Q: What is the target?

A: A monoheme cytochrome c, from a family of electron carriers. The site combines its helical residues K36, Y37, A40 and C41 with loop residues, including M49 to F53 and a stretch from G90 to Y97.

Hmm, correction of order aside, the sequences follow.

Q: The target sequence is: MSIQSLCKISVIAVSLAGLFMSQSANAGEGENVYKKYCQACHQPNGKGMQGVFPPLAGNTNIKDNPDYIAKTIINGKSGALTVNGTNYNGAMPPMGYLKDADIATLANYINTDLAGGSETITAEAVASLR

The starting design, an 82-residue minibinder, is: SLPEELTRIAKGARRYAREQGDPELEINAFGIARWVKLYPKLVARAPRDGEAARHAREVRAVILQHLRDFRRLARRKAAANQ

Computed backbone of the complex, before any changes:
């Protein structure tokens, strides 16, 4: 095995590591905000508790609706709600005290990492929803 | 009993969070209180309902983990205020 072959293998490995680091950094920001403000009710996995806390994981009401997620964070949500065929009747407190950047990061994490969507929202768009 | 103890602890966590005026502490104490409210209902059903018994064990584990996390968070907040 030549020295040039070892260098080529090393370059490929570095490129893959760089890609993973970028993805991990973005996931870390959303996950950190989620831990602070959402996890106590919706759980680390986003599954909540049937009949008590609606799931965010696989939630078809919120998937690819980051505007709706952001509005819900800002204003809270209360009353009757059906998620994936299960009924809920409770209250989620408003969290409009969060910064627009944190709300955007959180809505994107919930949509992409928990609900299975791909749409995103910007902090500027969050500001428009207030 | 354990349900009664957890209820007292959850009320204490909520009182502490309100006294601190810290939104992160408040939302986390609120979550604990909501889980704790569910627990006695599951314990009461558990002798005649195996699904309720399983849920009671799961909810207890969730509450205990959240209480550990809340105490850690409260300590971090207190240290930051020094």
């Amino acid at each position: 095995m030549s020295i040039q072959s070892l260098c080529k293998i090393s370059v490929i490995a570095v490129s893959l590591a760089g890609l993973f680091m970028s993805q991990s950094a973005n996931a870390g920001e959303g996950e950190n905000v989620y831990k602070k403000y959402c996890q106590a009710c919706h759980q680390p996995n986003g599954k909540g508790m049937q009949g008590v806390f609606p799931p965010l994981a696989g939630n078809t009401n919120i998937k690819d609706n980051p505007d709706y997620i952001a509005k819900t964070i800002i204003n809270g949500k209360s009353g009757a709600l059906t998620v994936n065929g299960t009924n809920y009747n409770g209250a989620m407190p408003p969290m409009g005290y969060l910064k627009d950047a944190d709300i955007a990061t959180l809505a994107n994490y919930i949509n992409t990492d928990l609900a299975g969507g791909s749409e995103t929202i910007t902090a500027e768009a969050v500001a428009s929803l207030r | 009993s354990l349900p009664e103890e957890l209820t007292r602890i959850a009320k204490g966590a909520r009182r502490y969070a309100r006294e601190q005026g810290d939104p992160e502490l408040e939302i986390n104490a609120f979550g604990i209180a909501r889980w704790v409210k569910l627990y006695p209902k599951l314990v009461a059903r558990a002798p005649r309902d195996g699904e309720a018994a399983r849920h009671a064990r799961e909810v207890r584990a969730v509450i205990l983990q959240h209480l550990r996390d809340f105490r850690r968070l409260a300590r971090r907040k207190a240290a930051a205020n020094q």

How does each round work?

A: A variant is compared with the parent, the best design so far. All structures and changes in binding are predictions, not measurements.

Q: What does the binder swap pair F30->Y + E58->I do?

A: It is expected to hurt badly. F30, on helix 2, rests against the target's P93, while E58, on helix 3, has no lasting target contact. The variant has no reliable bound model, and neither swap can be blamed alone.

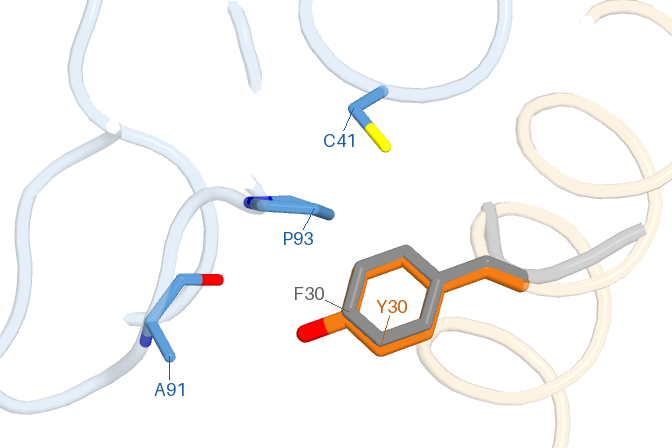
F30->Y, laid onto the parent's pose near target C41, A91 and P93, with the old side chain gray, the new one orange and target residues blue. Dashes in these pictures mark polar contacts in a single prediction; the text follows the consensus of the predictions, so the two can differ.

Q: What about G31->A, on helix 2?

A: That is expected to help. Glycine only grazes the target's A40, C41 and F53, whereas alanine sits against A40. Its methyl group probably fills a small gap, and alanine also favors a helix more than glycine does. This design becomes the parent.

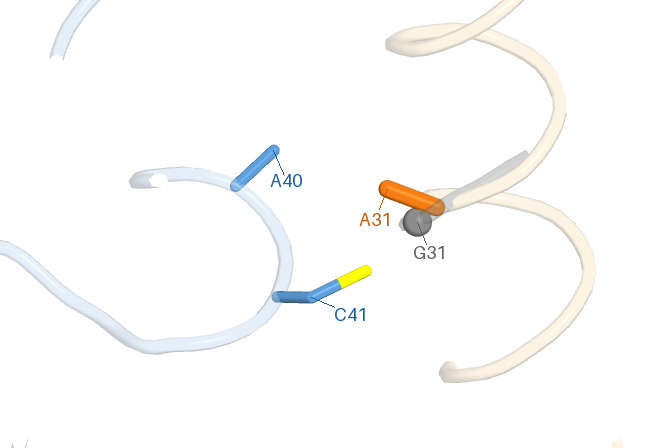
G31->A beside target A40 and C41.

Q: One turn along, how does R34->W fare?

A: It is expected to hurt a great deal. Arginine lies against the target's F53 and hydrogen bonds to the backbone of A91. Tryptophan keeps F53 and reaches G90 but loses the bond, which the added bulk apparently cannot replace.

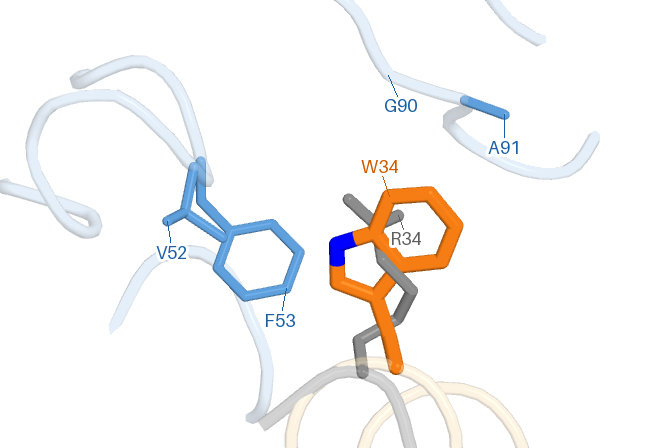
R34->W with target V52, F53, G90 and A91.

Q: And R34->Y?

A: Tyrosine is expected to hurt too, though less. It touches the target's V52 and F53, but again the A91 bond is gone. An aromatic ring seems a poor substitute for arginine's long, flexible hydrogen-bond donor.

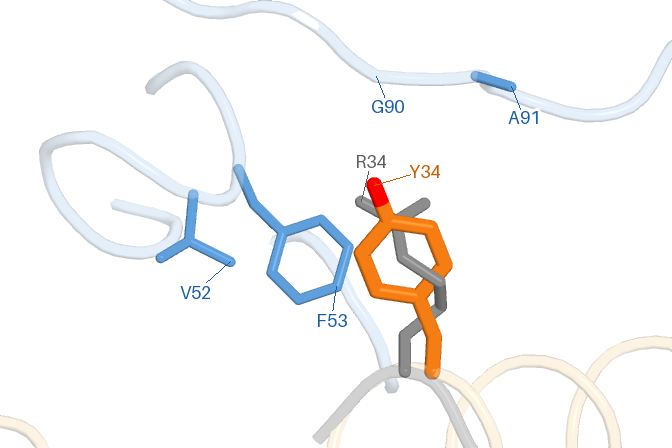
R34->Y with target V52, F53, G90 and A91.

Q: On helix 3, what comes of H66->W?

A: This swap is expected to hurt severely. Histidine nestles against the target's A40 and hydrogen bonds to its backbone. With tryptophan, the complex cannot be modelled with confidence. The larger ring may not fit where that bond can form.

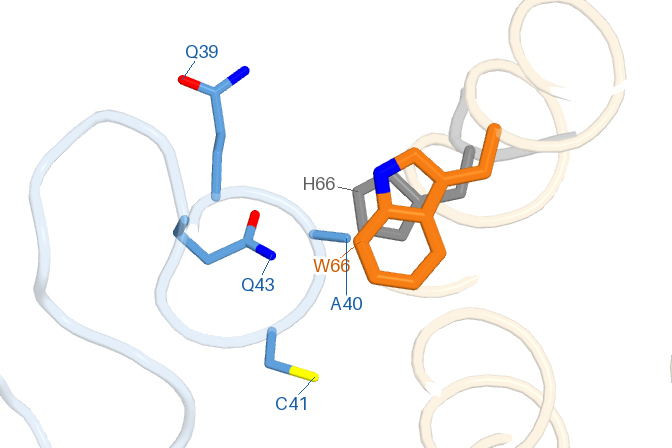
H66->W near target Q39, A40, C41 and Q43.

Q: What does E24->W do, early in helix 2?

A: It is expected to hurt substantially. Glutamate lies along the target's K36 and Y37, where its negative charge could complement the lysine. Tryptophan is uncharged and much bulkier, which may be why no dependable binding arrangement emerges.

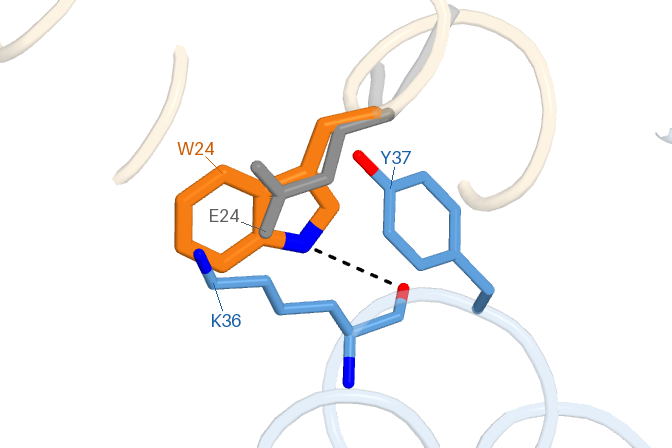
E24->W beside target K36 and Y37.

Q: And L38->V, toward the other end of that helix?

A: It is expected to make little difference. Leucine touches the target's M49 and V52, and the shorter valine reaches only V52. The M49 contact from this position seems dispensable. The parent keeps leucine.

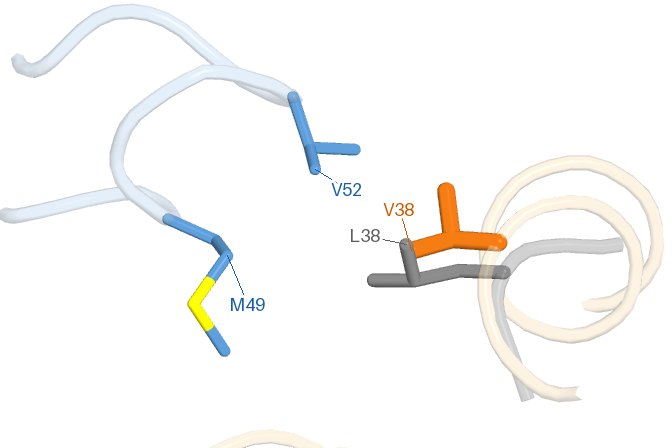
L38->V beside target M49 and V52.

Q: How does N28->F turn out?

A: It is expected to hurt heavily. From helix 2, asparagine hydrogen bonds to the backbone of the target's K36. Phenylalanine's side chain cannot make that bond and needs more room, either of which could explain why its placement on the target is uncertain.

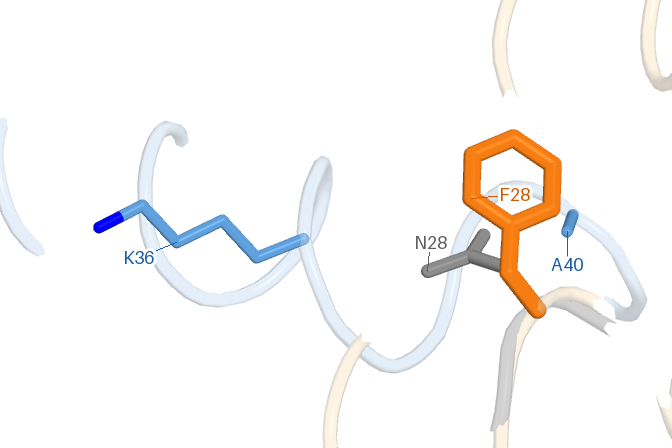
N28->F, laid onto the parent's pose near target K36 and A40.

Q: What about P23->T + L38->V?

A: Together they are expected to hurt badly. In the parent, P23 at the start of helix 2 leans on the target's Y97, and L38 meets M49 and V52. The variant has no trustworthy docking. Since valine alone is neutral, suspicion falls on threonine, or on the combination.

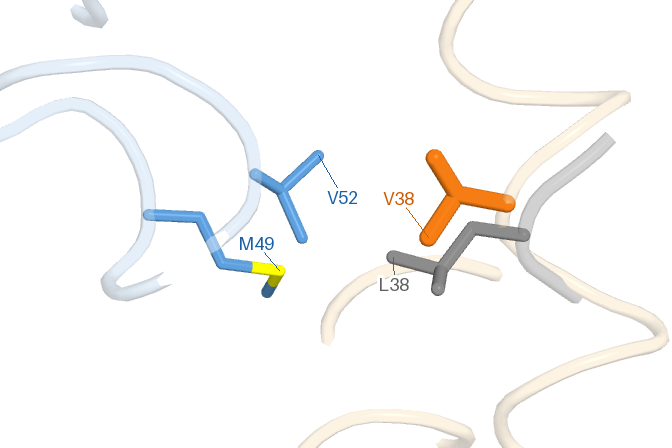
L38->V, one swap of the pair, with target M49 and V52.

Q: What does P23->Y do?

A: It is expected to leave binding about the same. Tyrosine lies against the target's Y97 as proline does, so either ring appears to offer a suitable surface. Proline stays.

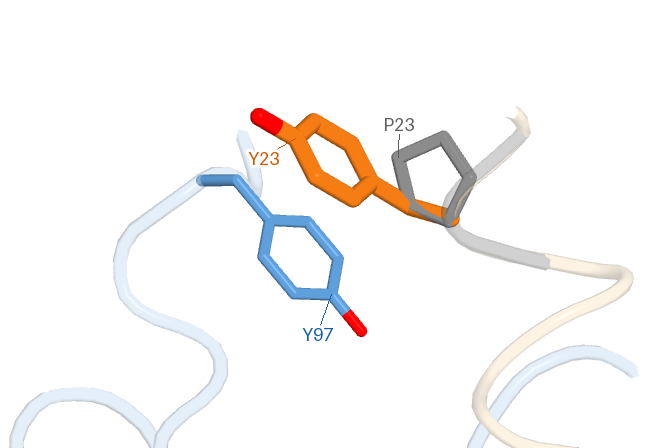
P23->Y beside target Y97.

Q: How about I27->L + N28->Q?

A: The pair is expected to hurt greatly. I27, on helix 2, fits against the target's Y37, P93 and M95, and N28 bonds to the K36 backbone. Leucine moves a branch and glutamine adds a carbon, yet no convincing complex remains. Exact geometry probably matters here, though the two effects cannot be separated.

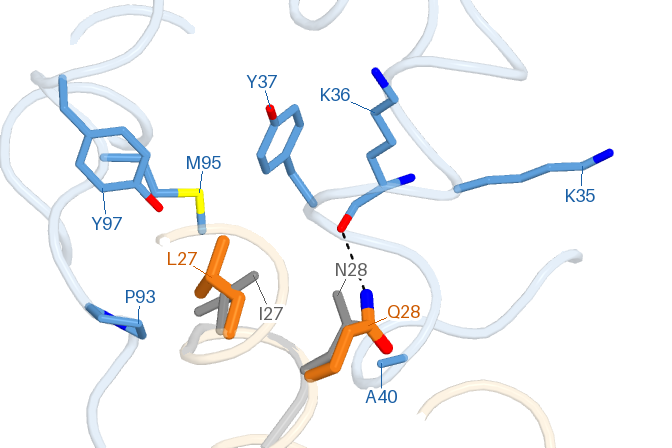
I27->L + N28->Q with target K35, K36, Y37, A40, P93, M95 and Y97.

Q: And P23->I?

A: Isoleucine is expected to hurt sharply. Proline's contact with the target's Y97 gives way to an unreliable model. Like threonine, and unlike proline or tyrosine, isoleucine branches right next to the backbone, which may be awkward at this end of the helix.

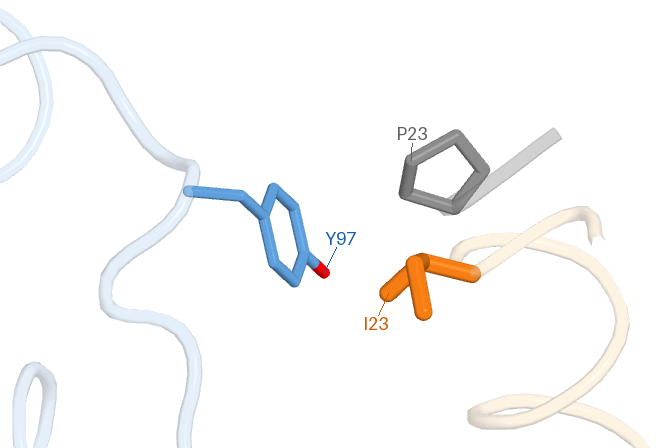
P23->I beside target Y97.

Q: What happens with I27->F?

A: It is expected to hurt a lot. The variant finds no clear way to sit on the target. The hydrophobic patch of Y37, P93 and M95 that holds isoleucine may be too tight, or the wrong shape, for a flat ring.

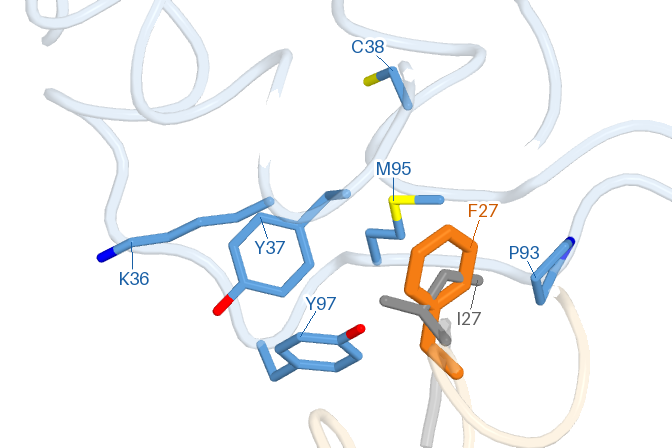
I27->F with target K36, Y37, C38, P93, M95 and Y97.

Q: How does R34->L compare with the parent?

A: It is expected to hurt. Leucine retains the target's F53 but cannot bond to A91. Every replacement tried here keeps the former and loses the latter, suggesting that arginine's polar tip is what sets it apart.

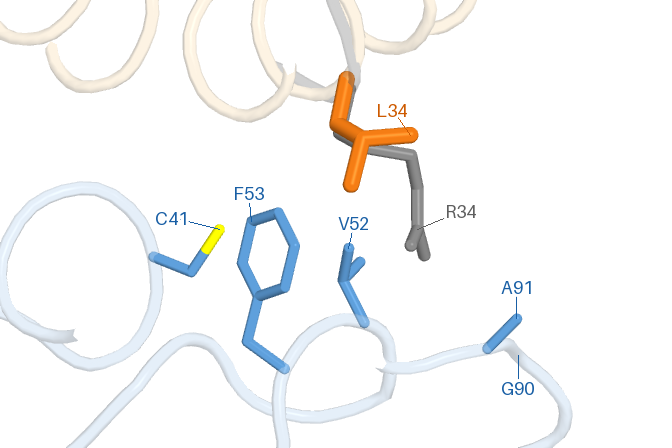
R34->L with target C41, V52, F53, G90 and A91.

Q: On helix 3, what does H55->R do?

A: Arginine is expected to help. Both side chains lie against the target's M49, so the contacts do not explain the gain. R55 joins A31 in the parent.

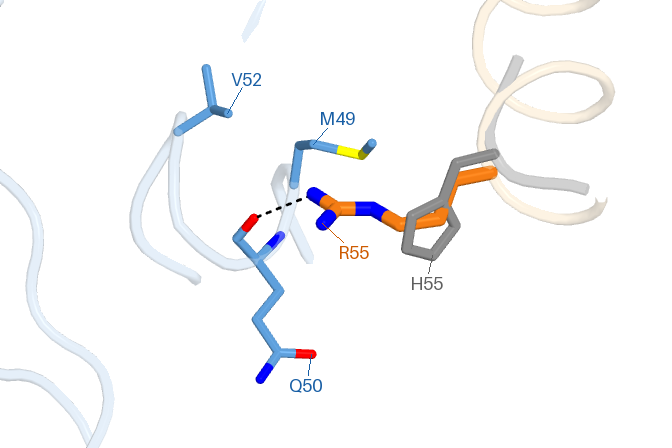
H55->R near target M49, Q50 and V52.

Q: And R68->K, further along that helix?

A: No real change is expected. Neither residue stays in touch with the target, and the positive charge is preserved. The parent keeps arginine.

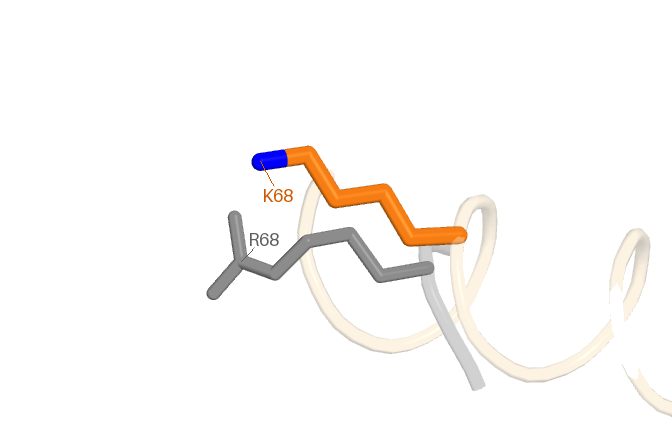
R68->K, with no target residue close enough to draw.

Q: What comes of W35->F + L38->K?

A: These helix 2 swaps are expected to help. Tryptophan touches the target's Q43, M49 and F53 and hydrogen bonds to the A40 backbone. Phenylalanine gives up that bond and Q43, keeps M49 and F53, and adds V52. At position 38, lysine keeps leucine's contact with V52 but not M49.

Elsewhere, the binder's F30 and A31 now meet the target's C41, and E58 meets M49. The smaller ring may let the helix settle closer, but neither swap can be credited alone. Both pass into the parent.

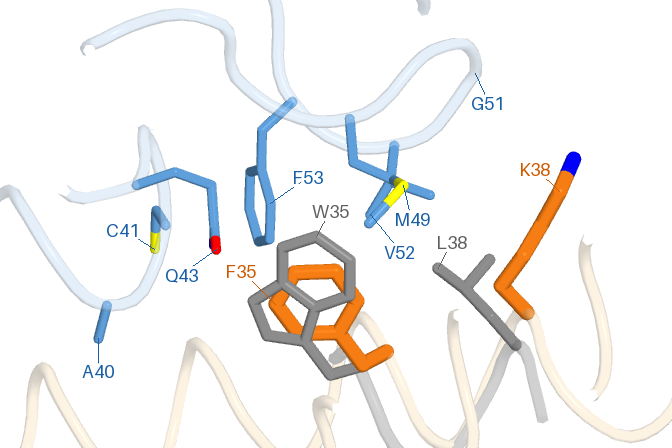
W35->F + L38->K with target A40, C41, Q43, M49, G51, V52 and F53.

Q: What about G12->I, on helix 1?

A: It is expected to be roughly neutral. Neither glycine nor isoleucine holds a target contact. The binder's F30 picks up the target's F53, without a clear predicted benefit, so glycine stays.

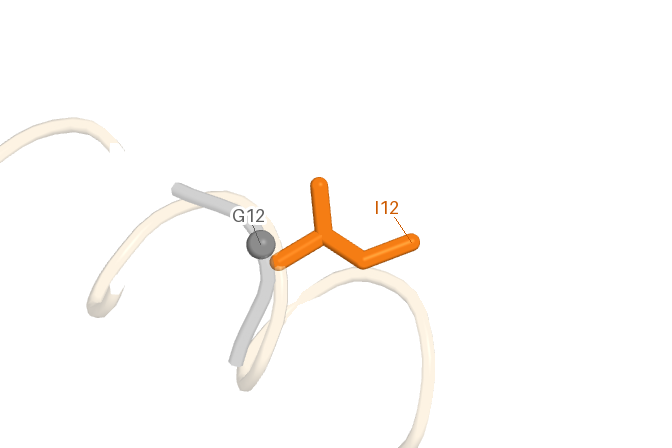
G12->I, with no target residue close enough to draw.

Q: Which design comes out best overall?

A: The one carrying G31->A + W35->F + L38->K + H55->R. It is predicted to bind far better than the starting design, with a confidently modelled interface. In that model, R34 bonds to the target's backbone at V52 as well as A91, and R55 bonds to the backbone of Q50.

Its sequence is: SLPEELTRIAKGARRYAREQGDPELEINAFAIARFVKKYPKLVARAPRDGEAARRAREVRAVILQHLRDFRRLARRKAAANQ

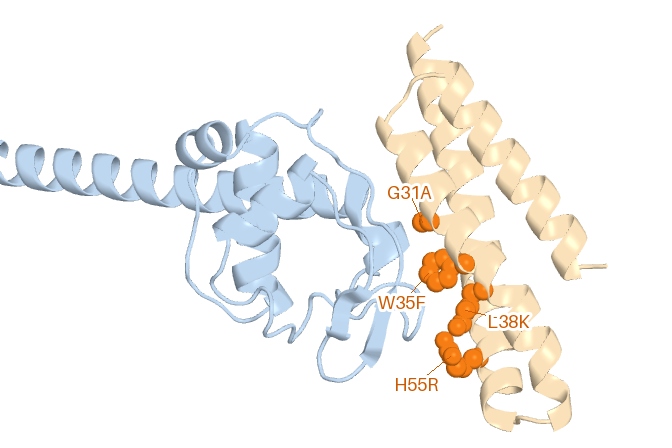
The final complex, with the target pale blue, the binder pale orange and side chains that differ from the start as orange spheres.

Q: So what does this target want from a binder?

A: The predictions favor a closely fitted helix 2 with hydrophobic contacts along its face: I27 against the target's Y37, P93 and M95, F30 against C41 and P93, a small A31 against A40 and C41, and F35 against M49, V52 and F53. That phenylalanine is supported only in combination with K38.

They also favor polar side chains that reach the target's backbone: N28 to K36, R34 to V52 and A91, and, from helix 3, R55 to Q50 and H66 to A40. E24 suits the spot beside the target's K36 and Y37. Binder position 23 accepts proline or tyrosine against Y97, and position 38 has some latitude beside V52.

They argue against large aromatics at binder positions 24, 27, 28 and 66, isoleucine and probably threonine at 23, and trading R34's hydrogen bonding for hydrophobic bulk.